# Reshaping a Helical Minibinder Against an Aspartyl Protease

The target is an aspartyl protease, a member of a family of enzymes that cut proteins using paired aspartates. The sequence shown may be only one domain of it.

Target sequence: MGTFSLPFSISNADGTGSLTLEGMVDTGSLYSVVPGSILDELGIARDEEETFSLADGSLVEMDIGLALMTLEGRSRTVHVAFGTDDEIILIGAMTLERFGAAADPVNQRLVPARITL

Starting binder sequence: DMMELTVLAAALRNSVPDRDKAFKLAKEIVKKAKKMPKPGKFKFAFKNLILQASNAFQEVIDYLEEEGDYKLAKKTEKLKKEMEEAMEEKLQ

In silico complex, binder last:
């Protein structure tokens, strides 16, 4: 039971433009990743650049922007990486942490992240 | 518009292994795809929606073939092609 997909809304951080997209929850990805052409259509600026090492030792540079994301009725500003146009949309670990959520791949849903006593 | 189809595609992907639910969702997606308006300025998001819906259909098809239900897999593949053709027609 690997990952699962959820609809989410994403907009420019200043609230202009909005789309509902489908993202795959992937806690192996630090950032959420959205095709850069979609982020450009939303008017999201490329604020930073980060370099990542791939498993084969090659390097990839990805631009990072700030988006307003809505998951299950809650909205948070999150950093997103500008992916290639053919790339699957990912909901990454930092995004889940920002929403206080954990993945439940067995039931294919997000659950609140809790500290068990 | 694109929101409704996005929600249905996510539901289709998550419907496996419930084959009856999956087939109902696949039919509904085709119906909505045929009624989709042209995307306007969000052409790349629209193209991504086609890709995501196609992948959801393919996951269902792969599951059905693994379970030996080749008849339903073929019907679902026909629905996938109908959805793709309907959506691609909306791109200029």
């Amino acid at each position: 039971m690997g990952t699962f997909s959820l609809p989410f809304s994403i907009s420019n951080a200043d609230g202009t433009g909005s789309l509902t997209l489908e993202g795959m929850v992937d806690t192996g990805s630090l950032y959420s990743v959205v095709p850069g052409s979609i982020l450009d259509e939303l008017g999201i600026a490329r604020d930073e650049e980060e370099t990542f090492s791939l498993a084969d030792g090659s390097l990839v540079e990805m631009d990072i922007g700030l988006a307003l994301m809505t998951l299950e009725g809650r909205s948070r500003t999150v950093h997103v990486a500008f992916g290639t146009d053919d790339e699957i949309i990912l909901i990454g670990a930092m995004t889940l942490e920002r929403f206080g959520a954990a993945a439940d791949p067995v039931n294919q849903r997000l659950v609140p992240a809790r500290i068990t006593l | 518009d694109m929101m409704e189809l996005t929600v249905l595609a996510a539901a289709l992907r998550n419907s496996v292994p419930d084959r009856d639910k999956a087939f109902k969702l696949a039919k509904e997606i085709v119906k909505k795809a045929k009624k989709m308006p042209k995307p306007g300025k969000f052409k790349f998001a629209f193209k991504n929606l086609i890709l995501q819906a196609s992948n959801a259909f393919q996951e269902v098809i792969d599951y059905l073939e693994e379970e030996g239900d080749y008849k339903l897999a073929k019907k679902t593949e026909k629905l996938k092609k109908e959805m793709e053709e309907a959506m691609e027609e909306k791109l200029q």

Every structure and every binding effect described here was computed; none was measured.

The binder is a 92-residue helical minibinder. Its first helix lay along target strand residues Ser5, Pro7, Thr20, Leu21 and Glu22. There, binder Thr6 and Asn14 hydrogen-bonded to the target's backbone, and Arg13 formed a salt bridge with Glu22. A second contact region, around binder residues 42 to 48, covered target Leu19, Ser37, Ile38 and Glu41. Each mutant below is compared with the working design, the best one found up to that point.

## N14G and A45L

The first mutant paired N14G, in helix 1, with A45L, in helix 3. Asn14 hydrogen-bonded through its side chain to the backbone of target Ser5 and packed on Gln108. Ala45 sat against Leu19 and Ile38, and its backbone hydrogen-bonded to Glu41.

The pair was predicted to diminish binding, and the working design stayed as it was. Neither new residue could be placed reliably. Glycine has no side chain with which to replace asparagine's hydrogen bond, which may have contributed, but the two effects cannot be separated.

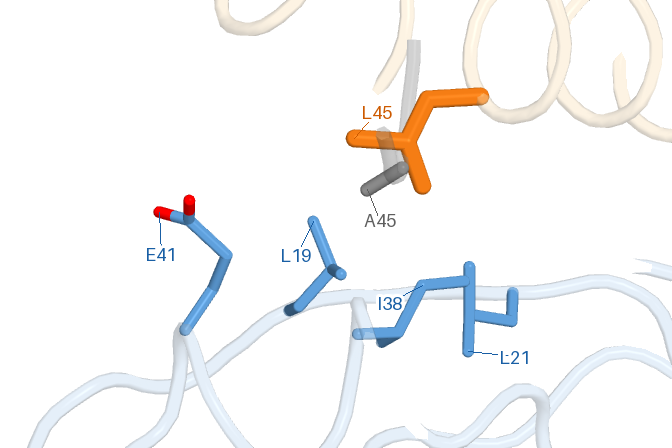
Close-up of A45L with target Leu19, Leu21, Ile38 and Glu41; the old side chain is gray, the new one orange and the target's residues blue. Each close-up shows one of several predicted models, with close polar atoms joined by dashes; the description keeps to bonds found in a majority of the models.

## M2T

This single mutation fell near the start of helix 1, where Met2 made only slight contact with target Leu19.

Computed binding was essentially unchanged, so the working design was kept. Thr2 grazed Thr20 instead, while binder Thr6 picked up a contact with Pro7. A position so lightly engaged probably has little influence.

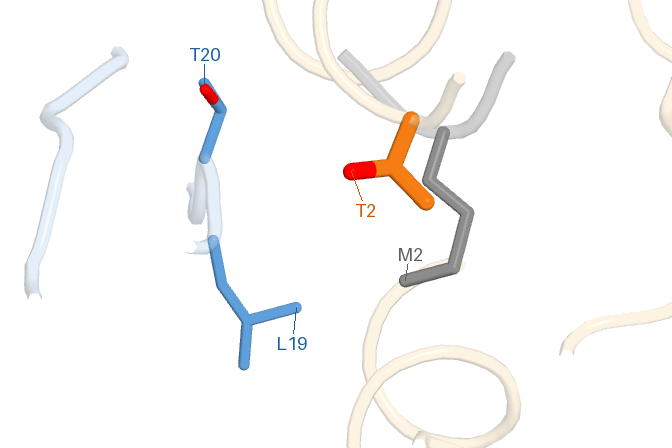
Close-up of M2T with target Leu19 and Thr20.

## A10V

Ala10, in the middle of helix 1, touched only Glu22 of the target. The mutation enlarged it to valine.

The calculation favored the change, and A10V entered the working design. Val10 reached Ser5, Leu6 and Pro7 as well as Glu22. Since this mutation was made alone, the gain belongs to it, probably because the larger nonpolar side chain covered more of the strand surface.

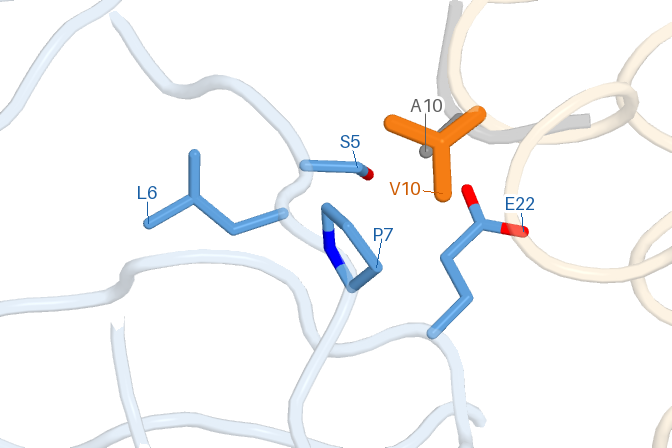
Close-up of A10V with target Ser5, Leu6, Pro7 and Glu22.

## M3E and T6V

Two helix 1 residues changed together. Met3 packed on target Thr20. Thr6 hydrogen-bonded to the backbone of Thr20 and lay against Thr20, Leu21 and Glu22.

Together they were predicted to stabilize the complex, and both were carried forward. Glu3 still packed on Thr20. Val6 gave up the hydrogen bond but kept its packing and added Pro7. Nonpolar valine plausibly suits Pro7 and Leu21, though the credit must be shared with M3E.

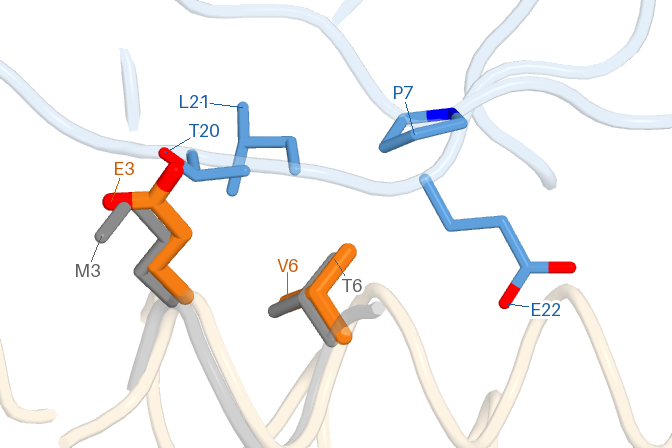
Close-up of T6V and M3E with target Pro7, Thr20, Leu21 and Glu22.

## V6L and R13H

The next mutant lengthened the new Val6, which contacted Pro7, Thr20, Leu21 and Glu22, and replaced Arg13, which held a salt bridge with Glu22.

The calculation strongly disfavored this pair, and the working design kept Val6 and Arg13. Neither replacement had a dependable modelled position. Histidine is a weaker partner for Glu22 because it is often uncharged, which may be part of the cause; the contribution of leucine remains unclear.

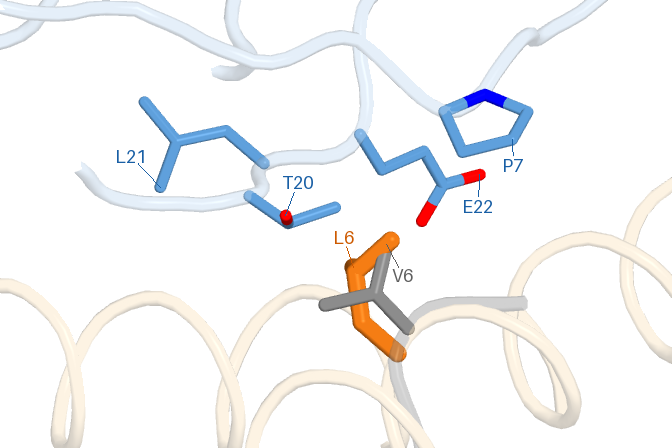
Close-up of V6L with target Pro7, Thr20, Leu21 and Glu22.

## F42I and K43L

Phe42, in the loop before helix 3, packed on target Leu19 and Glu41. Its neighbor Lys43 contributed a backbone hydrogen bond to Glu41.

Computed binding went down, and neither mutation was retained. Ile42 kept Leu19 but lost Glu41, while Leu43 preserved the backbone bond. Elsewhere, Val6 lost its contact with Pro7. Isoleucine, smaller than phenylalanine and without a ring, may simply have covered less of the target.

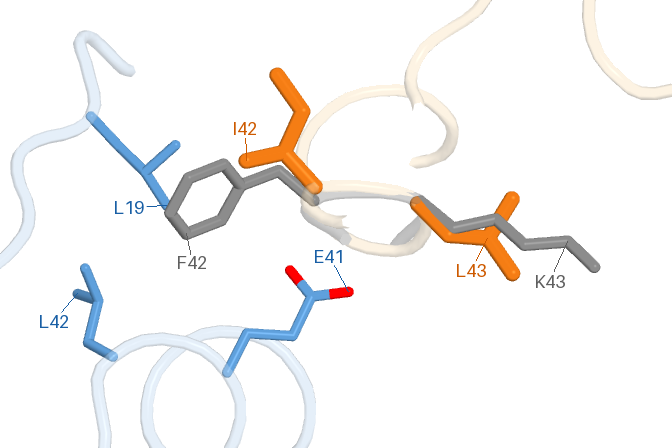
Close-up of F42I and K43L with target Leu19, Glu41 and Leu42.

## F44A and E82K

Phe44, in helix 3, packed on Ser37 and Glu41 and made a backbone hydrogen bond to Glu41. Glu82, in helix 4, had no lasting contact with the target.

The prediction barely moved, and the working design remained in place. Ala44 kept those contacts and added Ile38; Lys82 still touched nothing on the target. Leu51 gained Asp86 while Gln52 lost its packing on Glu22. The large ring at 44 therefore seems dispensable, unless E82K masked a cost.

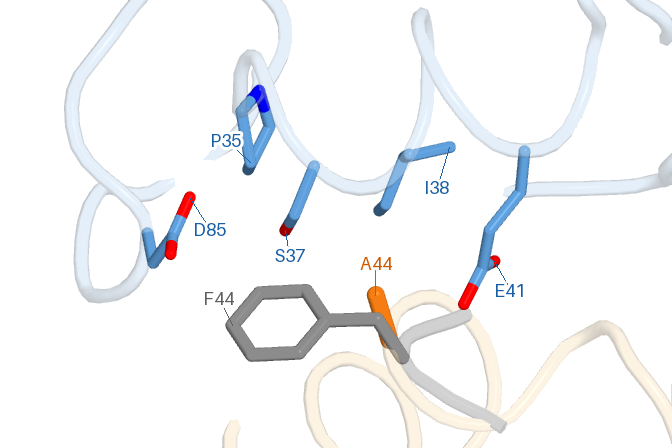
Close-up of F44A with target Pro35, Ser37, Ile38, Glu41 and Asp85.

## A9S and R13F

Ala9 brushed Glu22, and Arg13 formed a salt bridge with that same residue. This mutant made position 9 polar and position 13 aromatic.

It was predicted to boost binding, and both mutations joined the working design. Ser9 hydrogen-bonded to Glu22, and Phe13 packed on Phe4, Ser5 and Met24. Asn48 gained a hydrogen bond to the backbone of Glu87 and a contact with Ile89, and Leu51 reached Glu87, though Val7 lost Pro7. A nonpolar ring plausibly suits Phe4 and Met24, but the two mutations were not tested apart.

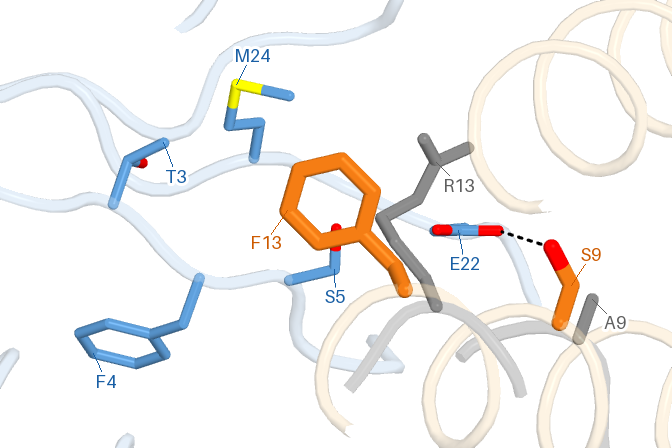
Close-up of R13F and A9S with target Thr3, Phe4, Ser5, Glu22 and Met24.

## E3N and N48W

Glu3 packed on Thr20. Asn48, in helix 3, touched Ile38 and Ile89 and hydrogen-bonded to the backbone of Glu87.

Computed binding fell sharply, so both original residues stayed. Asn3 actually gained hydrogen bonds to Thr20, and Trp48 added Leu21 and Glu22 but lost the bond to Glu87. Ser9 also lost its hydrogen bond to Glu22, and Phe13 came away from Phe4 and Ser5. Tryptophan's bulk may have disturbed the fit, outweighing the added contacts.

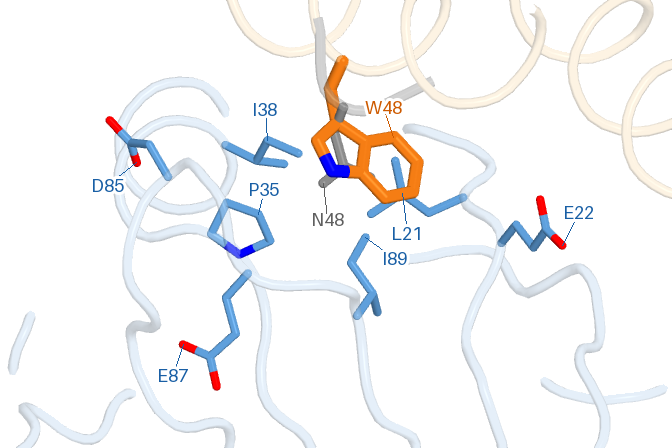
Close-up of N48W with target Leu21, Glu22, Pro35, Ile38, Asp85, Glu87 and Ile89.

## N14H and F44Q

Asn14 now made three kinds of contact: a side-chain hydrogen bond to the backbone of Ser5, a hydrogen bond from its own backbone to Gln108, and packing on Gln108. Phe44 still packed on Ser37 and Glu41, with its backbone bonded to Glu41.

This mutant was predicted to destabilize the complex severely and was set aside. His14 kept the Ser5 bond and added packing on Phe4 and Ser5, but lost the backbone bond to Gln108. Gln44 matched phenylalanine's contacts. Phe13, however, lost Phe4 and Ser5. That loss may explain part of the drop, without showing which mutation caused it.

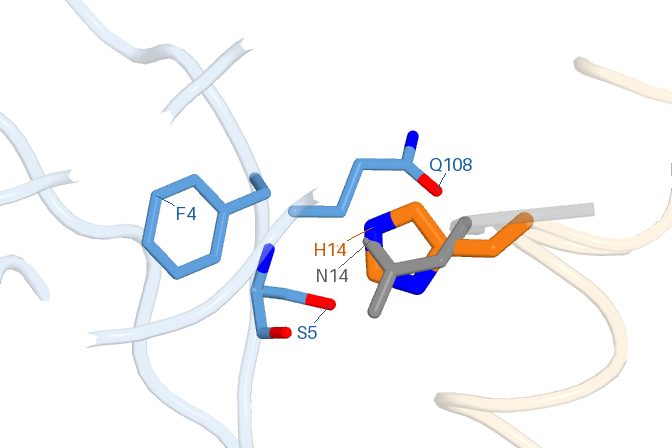
Close-up of N14H with target Phe4, Ser5 and Gln108.

## S9G and F13M

Here the residues at 9 and 13 changed again: Ser9, hydrogen-bonded to Glu22, and Phe13, packed on Phe4, Ser5 and Met24.

The calculation disfavored the pair by a wide margin, leaving the working design unaltered. Gly9 only grazed Glu22, and Met13 had slight contact with Ser5 and Glu22. Leu51 lost Glu87 and Ile88. Methionine is nonpolar too, so the missing aromatic ring may matter, alongside the lost serine hydrogen bond.

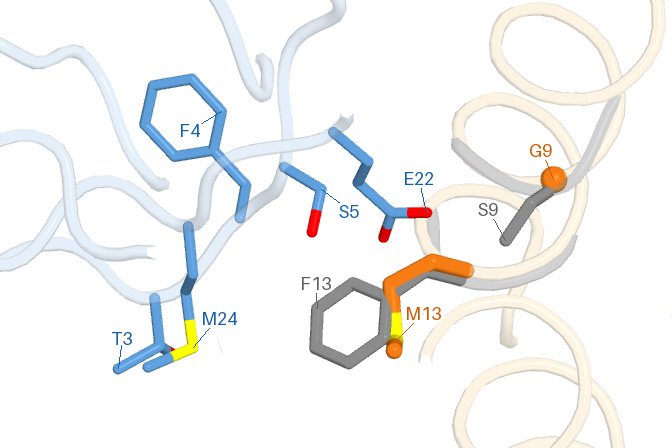
Close-up of F13M and S9G with target Thr3, Phe4, Ser5, Glu22 and Met24.

## A45K and Q52K

Ala45 packed on Leu19 and Ile38 and gave a backbone hydrogen bond to Glu41. Gln52, further along helix 3, hydrogen-bonded to the backbone of Glu22 and packed on Glu22 and Ile88.

Predicted binding dropped heavily, and neither lysine was adopted. The model could not settle on a position for either one. A charged side chain is a poor match for Leu19 and Ile38, a likely but unproven reason.

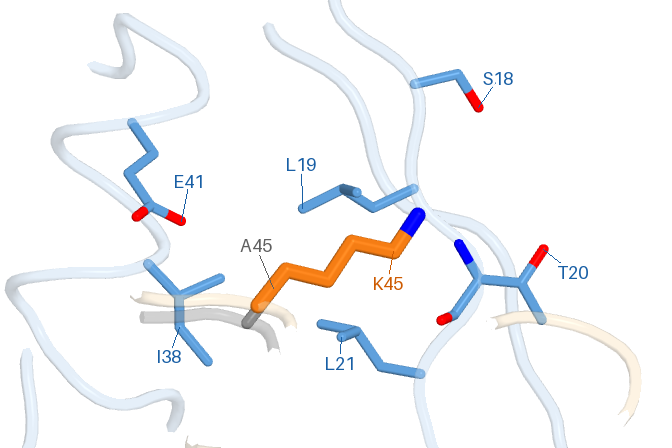
Close-up of A45K, with the variant laid onto the earlier design's pose, and target Ser18, Leu19, Thr20, Leu21, Ile38 and Glu41.

## V7Y and F42Y

Val7, in helix 1, had no lasting contact with the target at this stage. Phe42 packed on Leu19 and Glu41. Both became tyrosine.

Computed binding went up, and the working design took on both. Tyr7 packed on Pro7, and Tyr42 held the same two contacts as phenylalanine. Aromatic rings often pack well against proline, so Tyr7 may have helped, though F42Y could also have contributed.

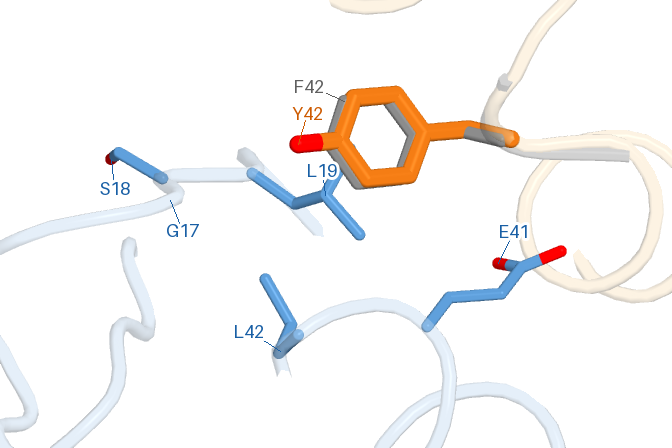
Close-up of F42Y with target Gly17, Ser18, Leu19, Glu41 and Leu42.

## V10K

Val10 packed on Ser5, Leu6, Pro7 and Glu22. This mutation, made alone, put a lysine there.

It was strongly disfavored by the calculation, and valine stayed. Lys10 had no trustworthy modelled placement. The cost of putting a charge beside Leu6 and Pro7 probably outweighed any attraction to Glu22.

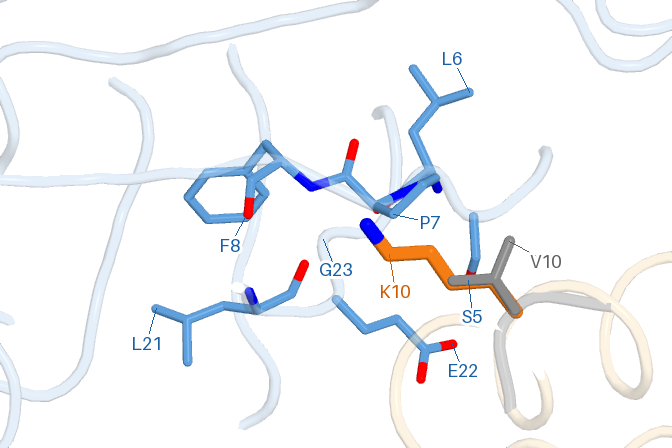
Close-up of V10K, with the variant laid onto the earlier design's pose, and target Ser5, Leu6, Pro7, Phe8, Leu21, Glu22 and Gly23.

## V16M and F44R

Val16, in the loop after helix 1, lightly touched Gln108. Phe44 retained its packing on Ser37 and Glu41 and its backbone bond to Glu41.

The pair was predicted to weaken the complex greatly, and the working design went on without it. Neither new side chain was reliably placed, so the contacts offer no explanation. Charge alone does not supply one, since arginine and Glu41 carry opposite charges.

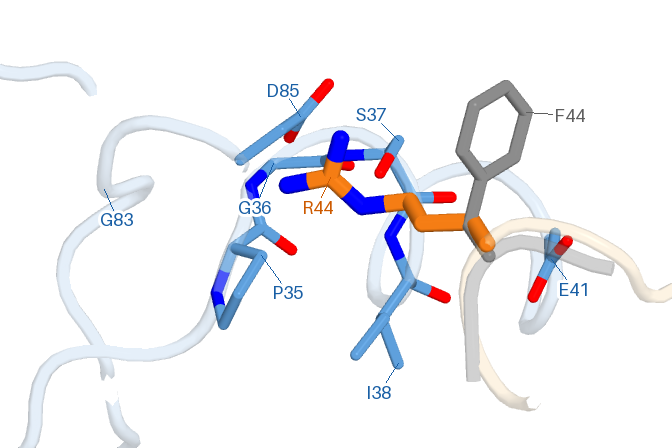
Close-up of F44R, with the variant laid onto the earlier design's pose, and target Pro35, Gly36, Ser37, Ile38, Glu41, Gly83 and Asp85.

## S9A and N48G

Ser9 hydrogen-bonded to Glu22. Asn48 packed on Ile38 and Ile89 and hydrogen-bonded to the backbone of Glu87.

A large loss of binding was computed, and both residues were kept. Ala9 only skimmed Glu22, and Gly48 only Ile38. Gln52 gained a hydrogen bond to the backbone of Ile89, evidently too little to compensate. Losing two polar side chains likely hurt, in unknown proportion.

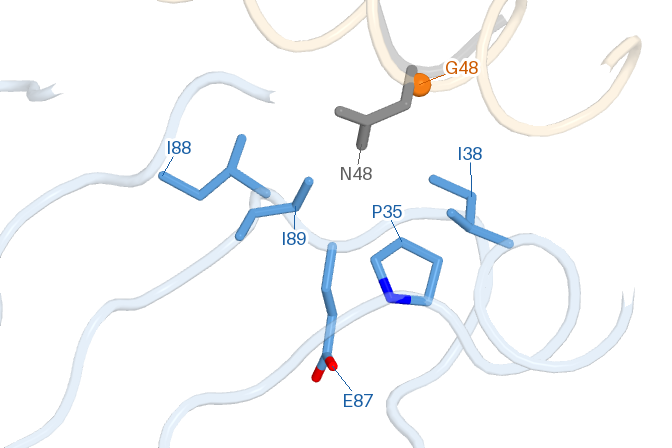
Close-up of N48G with target Pro35, Ile38, Glu87, Ile88 and Ile89.

## V10L and E59L

The last mutant lengthened Val10, still packed on Ser5, Leu6, Pro7 and Glu22, and replaced Glu59, a helix 3 residue without lasting target contact.

The calculation came out heavily against it, so the working design stood. Leu10 touched the same four residues and Leu59 none, but Phe13 lost Phe4 and Ser5, and Asn14 lost its bond to the backbone of Ser5. Leucine's extra size may have crowded the helix, although E59L was not tested separately.

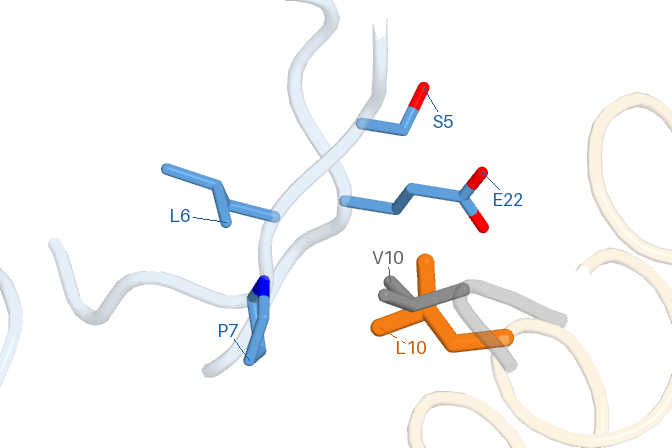
Close-up of V10L with target Ser5, Leu6, Pro7 and Glu22.

## The final design

The best design overall was the one reached with V7Y and F42Y. It carried M3E, T6V, V7Y, A9S, A10V, R13F and F42Y, and its computed binding was far stronger than the starting binder's.

Final binder sequence: DMEELVYLSVALFNSVPDRDKAFKLAKEIVKKAKKMPKPGKYKFAFKNLILQASNAFQEVIDYLEEEGDYKLAKKTEKLKKEMEEAMEEKLQ

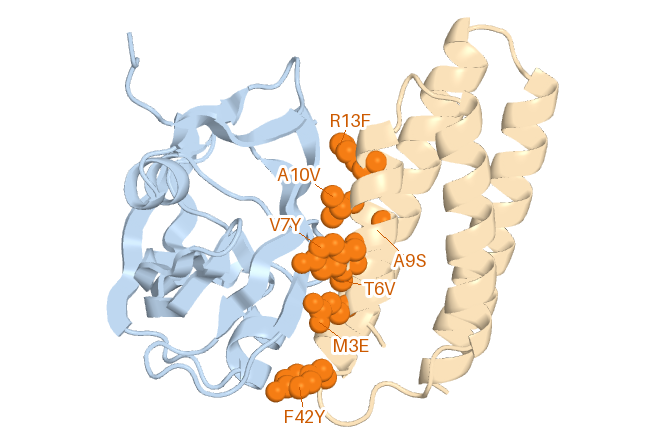
The whole final complex, with the target pale blue, the binder pale orange, and the side chains that differ from the start as orange spheres.

## What this target wants from a binder

The predictions favor a snug, mostly nonpolar helix 1 against the target's strands. The clearest lesson is at position 10: valine improved on alanine and lysine was strongly disfavored, both as single mutations. Leucine also fared badly, but alongside E59L. A medium-sized nonpolar side chain looks best there. Position 6 hints at the same preference, with valine favored and leucine not, though always in company.

At position 13, phenylalanine appears to suit Phe4, Ser5 and Met24; histidine and methionine came out worse in paired mutants. Serine at 9 offers Glu22 a hydrogen bond, and both mutants that removed it were poor. Tyrosine at 7 can cover Pro7.

In the second region, an aromatic residue at 42 is favored over isoleucine for covering Leu19 and Glu41. Small alanine at 45 is the safer choice beside Leu19 and Ile38, and Asn48, which reaches the backbone of Glu87, is best left alone. Asn14 and Gln52 also bond to the target's backbone, and no replacement tried there helped. Position 44 is less certain: alanine was tolerated, while glutamine and arginine appeared only in mutants that scored poorly.

What to avoid, as far as these predictions go, is charge against the nonpolar strand surface, extra bulk where the fit is already close, and the loss of side chains that hydrogen-bond to the target. New contacts at one position are no guarantee of gain if neighboring residues lose theirs.